# Interface mutations in a minibinder designed against a DUF4440 protein

The target was a DUF4440 domain-containing protein from an Opitutaceae bacterium.

Target sequence: MPFFTLVTLTALTSPARAHDPYEAFHSAALSRDRLEMIITMSPTTALRLIDPAARIPRLTPENFHTHRSALLREAAVLFRLTSTGRPLPAQSTAVELTDENDVVFRVTYPRPGPGALAFSATYLARLGDGYGGLFEVTDGPKQKNLGWEQLLWSRPDFEIALPP

Starting binder sequence: SREAKTYKKIDILTDITARDIKHLLRRAKENYEANKDDESDEELAAQAAKDAAFLQKIIDTFEETMAKLQALLQ

Modelled complex:
Amino acid sequence: MPFFTLVTLTALTSPARAHDPYEAFHSAALSRDRLEMIITMSPTTALRLIDPAARIPRLTPENFHTHRSALLREAAVLFRLTSTGRPLPAQSTAVELTDENDVVFRVTYPRPGPGALAFSATYLARLGDGYGGLFEVTDGPKQKNLGWEQLLWSRPDFEIALPP
Amino acid sequence: SREAKTYKKIDILTDITARDIKHLLRRAKENYEANKDDESDEELAAQAAKDAAFLQKIIDTFEETMAKLQALLQ
Repeated sequence: MPFFTLVTLTALTSPARAHDPYEAFHSAALSRDRLEMIITMSPTTALRLIDPAARIPRLTPENFHTHRSALLREAAVLFRLTSTGRPLPAQSTAVELTDENDVVFRVTYPRPGPGALAFSATYLARLGDGYGGLFEVTDGPKQKNLGWEQLLWSRPDFEIALPP
Repeated sequence: SREAKTYKKIDILTDITARDIKHLLRRAKENYEANKDDESDEELAAQAAKDAAFLQKIIDTFEETMAKLQALLQ
């Protein structure tokens, strides 16, 4: 009884578990005139992208604005998109550090035409072992699911066929 | 060591797989709730089958990758 009581009290008072730094979240939302990608990752992961030499110890709310330009440059190259075999270039990028301590990239592309839409998460291949997460493509105001993919550092590519 | 790196990769793969399955199930439920009043029973069943096929793909990927990692420990 005393061990069960102690373990129960310890579990109730334990700090919240740390966020998994290897997981990223990816979504692509199609609208009438654009495709918007939202990529969410930890600040540690985002820092590895802009500072591979590890000169910066941490991204924090206090220093985030100092690194915003480098993060915006990375945002445009996290993914390579092709529509029916042709490059689909990024139109705009945004980045923020959220109150939940996530780095969120938003990248807007022209609405791709019907046919093959390919996503290559080149940033996952750069990061290497252990990095990955789900990718969801949605369409329309209801965000109808068009497809799922699990992206891994070893399998960073995803393709979906868009209807006419 | 090589063994220690392989065990770390197994742990990471296990953690990612569990989180991805939880994420998929939550999103599939949210998608169903958002569309249930606007779609036919046939459309809802087709999406559920697509979600189930994707769940199976995650499981197959986990099993295939796990087998490769475990072979490195032999």

All structures and effects reported here came from computational modelling of the interface, not from measurement.

## The middle of helix 1 and the target strands

Trial 1 changed binder Arg27 to Ala, Gln47 to Tyr and Asp51 to Glu, and ranked far lower than the starting design. Arg27 had formed a salt bridge with target Glu136 and lain against target Trp148, while Gln47 and Asp51 had hydrogen-bonded to target Asn145 and Trp148, respectively. The variant could not be placed reliably, but alanine cannot form that salt bridge, which may have contributed.

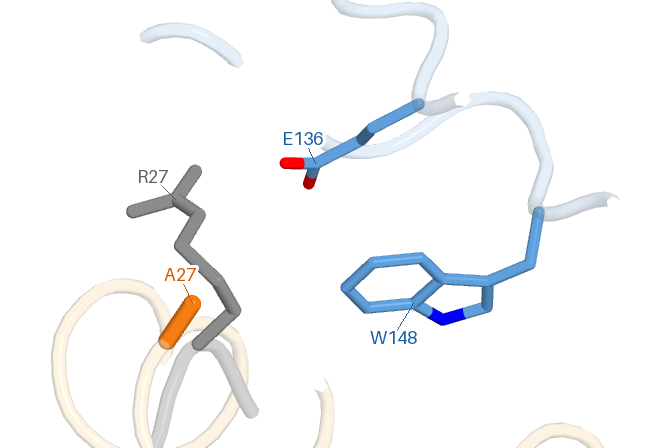
Arg27 to Ala, overlaid on the earlier pose, with the old side chain gray, the new one orange, and target Glu136 and Trp148 blue. In every panel, a dashed line is a polar contact in that particular model; the description keeps to bonds found in a majority of the models.

In trial 2, His23 to Leu, Ala34 to Asp and Lys50 to Ile gave a poorer predicted binder. Leu23 kept the histidine's contacts with target Phe25 and Leu134, and position 50 stayed peripheral. The cost may have come from two lost hydrogen bonds, from the Ala34 backbone to target Lys142 and from binder Gln47 to target Asn145.

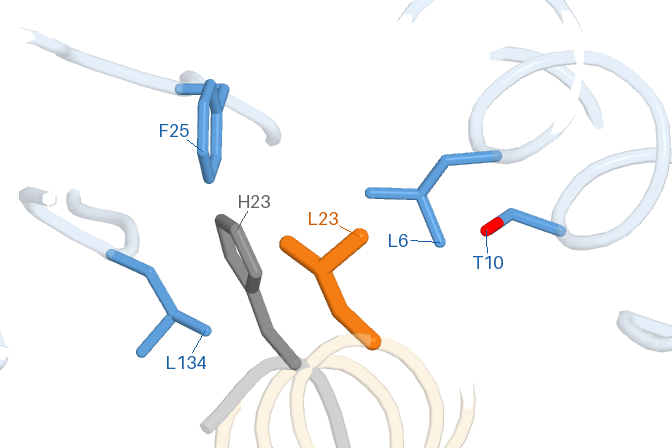
His23 to Leu, with target Phe25 and Leu134.

Trial 3 combined Lys8 to Ile, Asp20 to Asn and Arg27 to Asp, and was predicted to impair binding severely. No dependable pose emerged. Lys8 had only grazed target Tyr22, whereas Asp20 had hydrogen-bonded to target Gln150. Charge reversal at position 27 plausibly turned attraction to target Glu136 into repulsion.

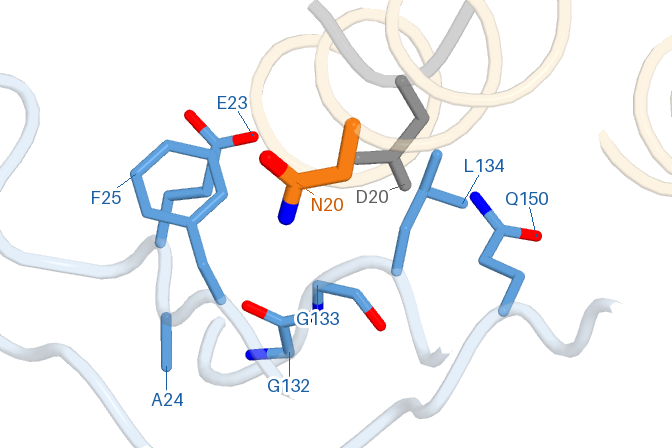
Asp20 to Asn, overlaid on the earlier pose, with target Glu23, Leu134 and Gln150.

Trial 4 introduced Ile10 to Met, Asp20 to Met and Ala45 to Glu, ranked higher, and became the current lead. Asp20 had sat near the like-charged target Glu23. Methionine gave up the hydrogen bond to target Gln150 but fitted against that residue and target Gly133 and Leu134. Since positions 10 and 45 made no steady contact, trading repulsion for nonpolar packing at position 20 was the likeliest explanation, although it was not tested alone.

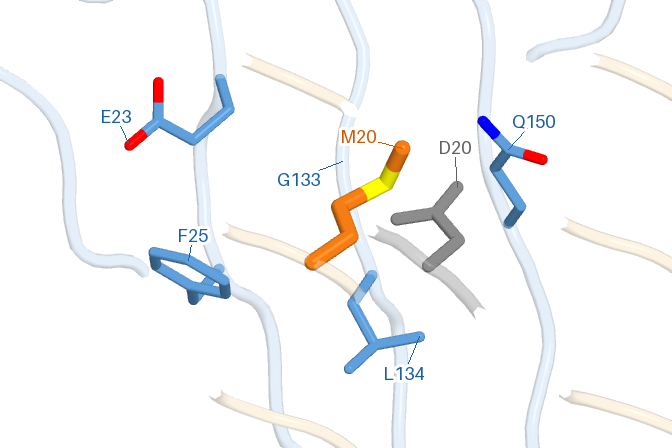
Asp20 to Met, with target Glu23, Gly133, Leu134 and Gln150.

In trial 5, Asp15 to Glu, His23 to Tyr and Glu39 to Met left the ranking essentially unchanged and were not kept. Position 15 remained marginal, and tyrosine covered target Phe25 and Leu134 as histidine had. Met39 still touched target Lys144 without the salt bridge, while binder Asn35 gained a hydrogen bond to the target Lys142 backbone.

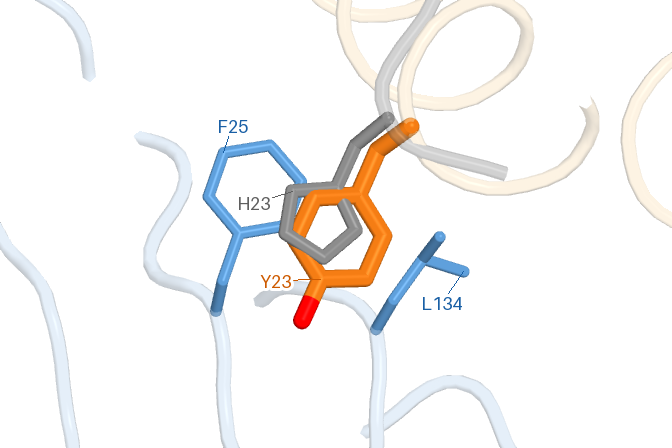
His23 to Tyr, with target Phe25 and Leu134.

## The surfaces around target Trp148 and Glu23

Trial 6, comprising Leu24 to Ile, Arg27 to Phe and Phe62 to Ile, ranked far below the current lead. Leu24 and Arg27 had both rested on target Trp148, and Phe62 on target Phe3 and Val7. The new pose was uncertain, but phenylalanine could supply neither the arginine's salt bridge nor its hydrogen bond to the target Gln143 backbone.

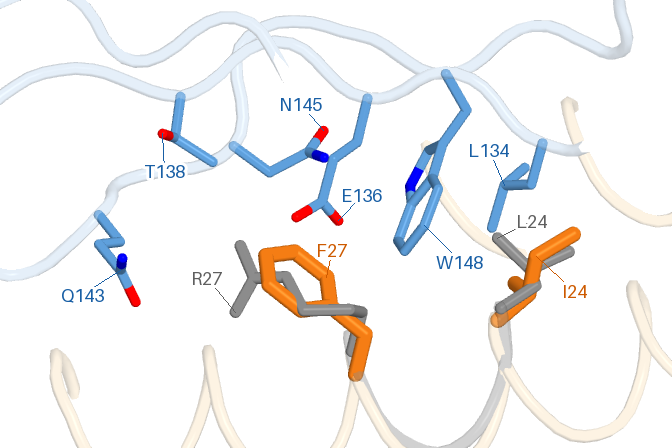
Arg27 to Phe and Leu24 to Ile, with target Glu136, Gln143 and Trp148.

Arg27 to His and Phe54 to Trp made trial 7 a much poorer predicted binder. Phe54, on helix 2, had nestled among target Leu134, Trp148, Glu149 and Gln150. Tryptophan may have crowded this site, and histidine is shorter than arginine and usually uncharged, but there was no reliable pose to confirm either explanation.

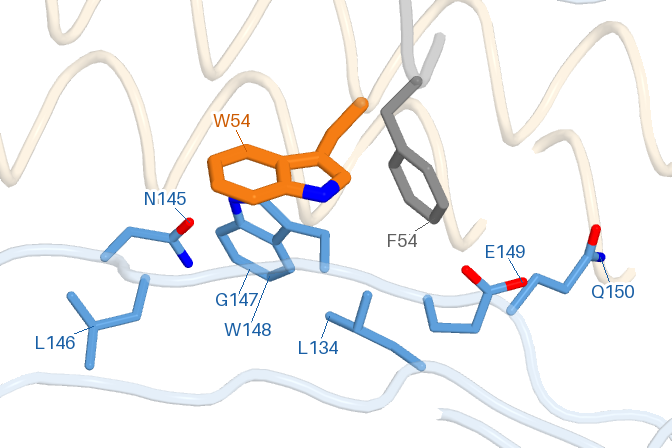
Phe54 to Trp, with target Leu134, Trp148, Glu149 and Gln150.

Trial 8 changed Ile16 to Tyr, Ala18 to Thr and Leu24 to Ser, and ranked lower. Tyr16 left target Tyr22 and gained hydrogen bonds to the backbone of target Gly132 and Gly133, while Ser24 still touched target Trp148. Thr18 lost the alanine's contacts with target Thr10 and Ala11, and contacts elsewhere with target Phe3 and Val7 also disappeared. Reduced packing along this N-terminal stretch may have outweighed the new hydrogen bonds.

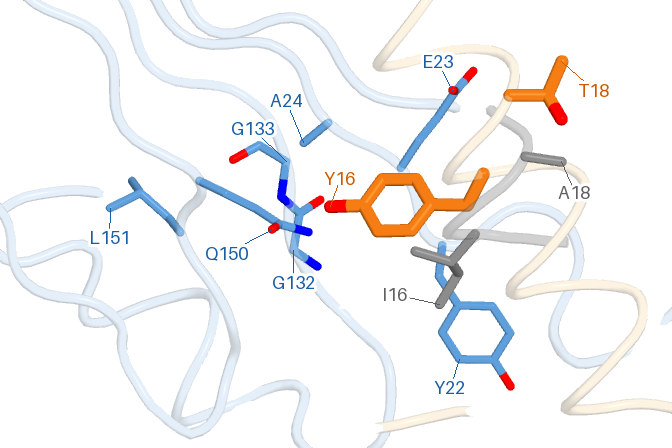
Ile16 to Tyr and Ala18 to Thr, with target Tyr22, Glu23, Gly132 and Gly133.

With Leu24 to Phe, Asp51 to Tyr and Glu63 to Leu, trial 9 ranked about level with the current lead, which was retained. Phe24 and Leu63 preserved contact with target Trp148 and Phe3, respectively. Tyr51 exchanged a hydrogen bond to target Trp148 for packing against it and target Asn145, suggesting that this patch had room for larger rings.

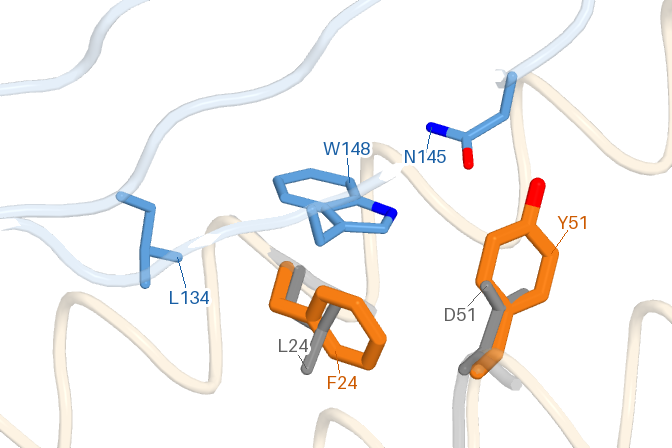
Asp51 to Tyr and Leu24 to Phe, with target Leu134, Asn145 and Trp148.

In trial 10, Ala18 to Gly, Asn31 to Ser and Phe54 to Leu were predicted to impair binding greatly. The complex could not be modelled with confidence. Serine may have been too short to keep the hydrogen bond from Asn31 to the target Asn145 backbone. Leucine also offers less surface than phenylalanine, and glycine tends to destabilize helices.

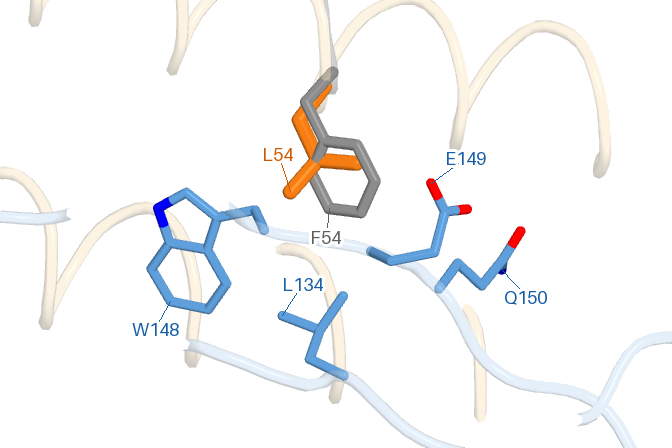
Phe54 to Leu, with target Leu134, Trp148, Glu149 and Gln150.

## The binder loop and its flanking helices

Trial 11 combined Glu39 to Met, Glu63 to Lys and Thr65 to Gln, giving a better predicted binder that became the current lead. Met39 lay against target Lys144 without the former salt bridge, Lys63 lost the glutamate's contact with target Phe3, and Gln65 just reached target Leu152. Elsewhere, binder Asn35 hydrogen-bonded to the target Lys142 backbone and binder Ile58 met target Leu134. Both contacts, like Met39 itself, had appeared in neutral trials, so the source of the gain remained unclear.

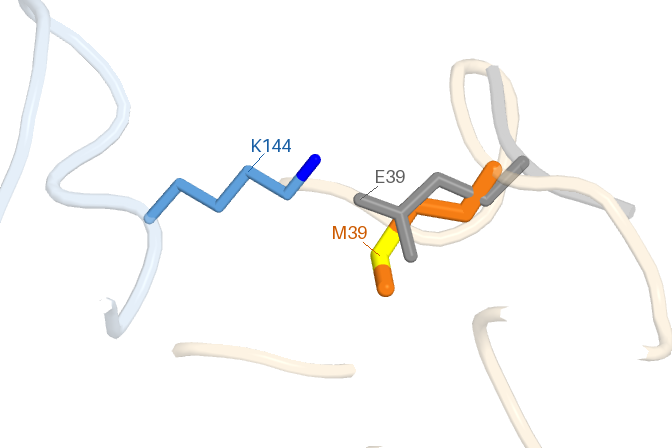
Glu39 to Met, with target Lys144.

Ile12 to Val and Arg27 to Asn, in trial 12, ranked far lower than this new lead. The binder shifted, moving position 12 from target Tyr22 to target Gly130 and Trp153. Asn27 still touched target Trp148 but lacked the bonds to target Glu136 and Gln143, suggesting that these had helped hold the helix in register.

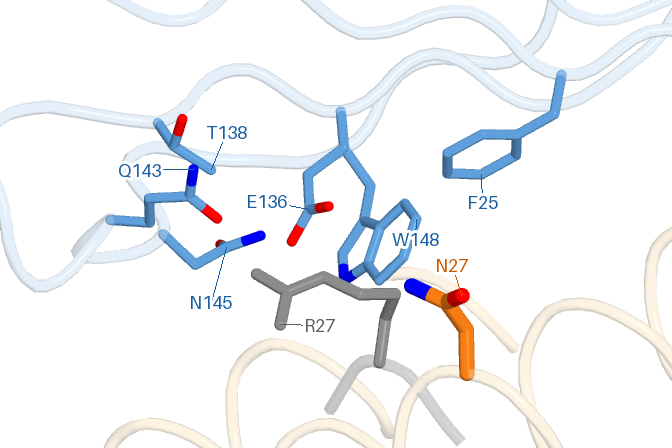
Arg27 to Asn, with target Glu136, Gln143 and Trp148.

Trial 13 introduced Ala18 to Pro, Met20 to Leu and Lys57 to Gln, and was predicted to impair binding. In an altered pose, Pro18 made no steady contact, and Leu20 kept target Leu134 but exchanged target Gly133 and Gln150 for Tyr22 and Phe25. Gln57 lost the lysine's salt bridge to target Glu149. That loss, the repacking or distortion of the helix by proline could each have contributed.

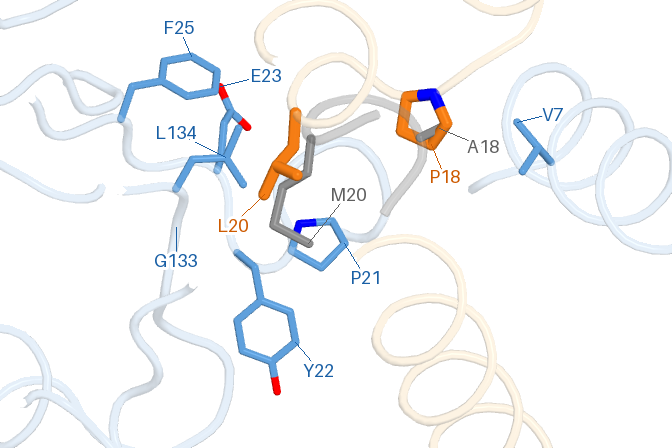
Met20 to Leu and Ala18 to Pro, with target Tyr22, Phe25, Gly133 and Leu134.

Trial 14 paired Arg27 to Trp with Phe54 to Pro and yielded a far poorer predicted binder. The pose moved again. Trp27 lay against target Asn145 and Trp148 without the arginine's polar bonds, and Pro54 retained only target Trp148 among the phenylalanine's partners. Proline may also have disrupted helix 2.

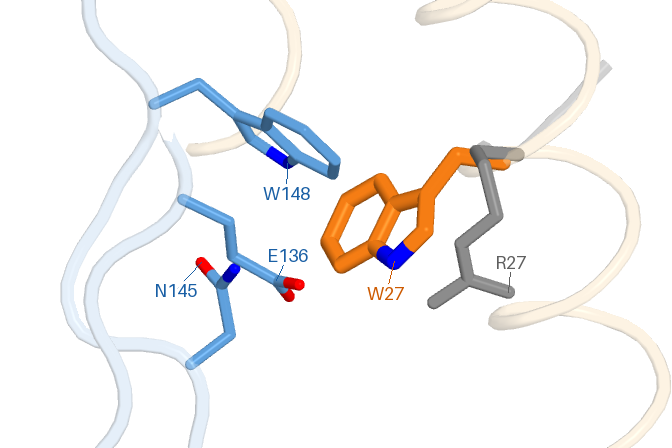
Arg27 to Trp, with the old binder overlaid on the new pose beside target Glu136, Asn145 and Trp148.

## Helix 1 from target Glu136 to His19

In trial 15, the variant carrying Asp15 to Glu, Arg27 to Lys and Gln70 to Tyr ranked lower. Glu15 gained a hydrogen bond to target His19, while Tyr70 lost the glutamine's contact with target Phe3. Lys27 preserved the target Glu136 salt bridge and Trp148 packing, but not the bond to the target Gln143 backbone. The decline was smaller than with other replacements of Arg27, consistent with positive charge supplying part of its role.

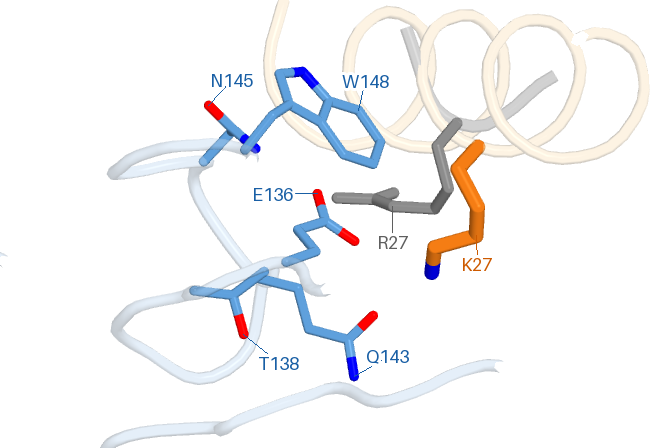
Arg27 to Lys, with target Glu136, Gln143 and Trp148.

Trial 16 changed Ile12 to Leu and Ile16 to Asp, was predicted to improve binding, and became the current lead. Position 12 moved from target Tyr22 to target His19, and binder Met20 gained contact with target Glu23. Asp16 kept the isoleucine's contacts with target Tyr22 and Glu23 but brought a like charge close to the latter, so the contacts did not readily explain the gain.

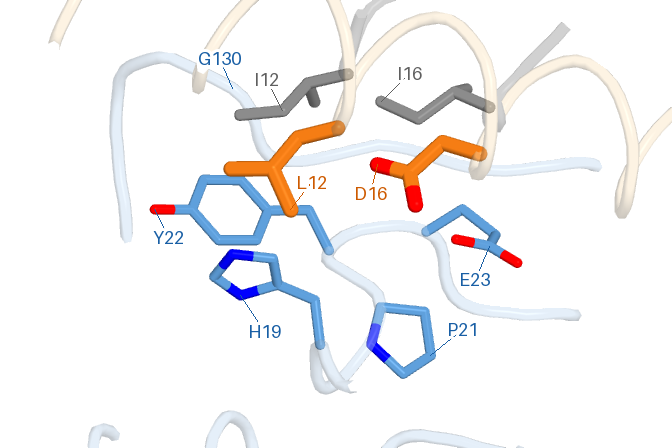
Ile16 to Asp and Ile12 to Leu, with target His19, Tyr22 and Glu23.

## The interface as a whole

The trial 16 design was the best overall, ranking far above the start with a confidently modelled interface. It carried Ile10 to Met, Asp20 to Met and Ala45 to Glu from trial 4; Glu39 to Met, Glu63 to Lys and Thr65 to Gln from trial 11; and Ile12 to Leu and Ile16 to Asp from trial 16.

Final binder sequence: SREAKTYKKMDLLTDDTARMIKHLLRRAKENYEANKDDMSDEELEAQAAKDAAFLQKIIDTFKEQMAKLQALLQ

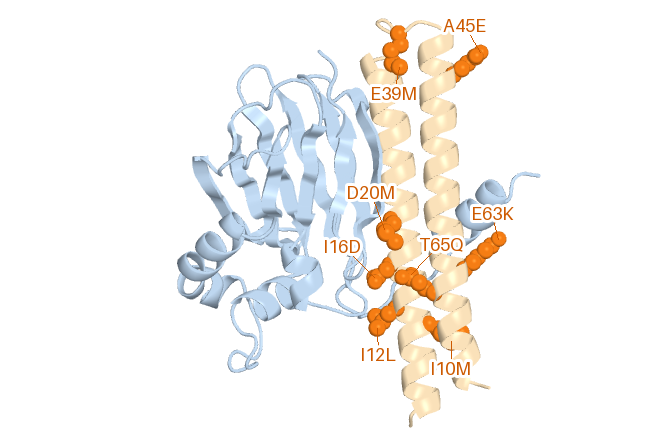
The final complex, with the target pale blue, the binder pale orange, and side chains that differ from the start as orange spheres.

Because mutations were always combined, preferences at single positions remained inferences. The predictions most consistently favored arginine at binder position 27, engaging target Glu136, Gln143 and Trp148, and phenylalanine at 54, against target Leu134 and Trp148 through Gln150. Around these, they favored a flexible, nonpolar methionine at 20 and a small, helix-forming alanine at 18. They accommodated histidine or tyrosine at 23 and leucine or phenylalanine at 24. The best design also held polar links from binder Asn31 and Gln47 to target Asn145, from binder Asp51 to target Trp148, and from binder Lys57 to target Glu149.

The predictions disfavored every variant that replaced binder Arg27, Phe54 or Ala18, including those that put proline or glycine within a helix. Acidic residues near target Glu23 followed no simple rule, since higher-ranking designs both removed one at binder position 20 and introduced one at 16.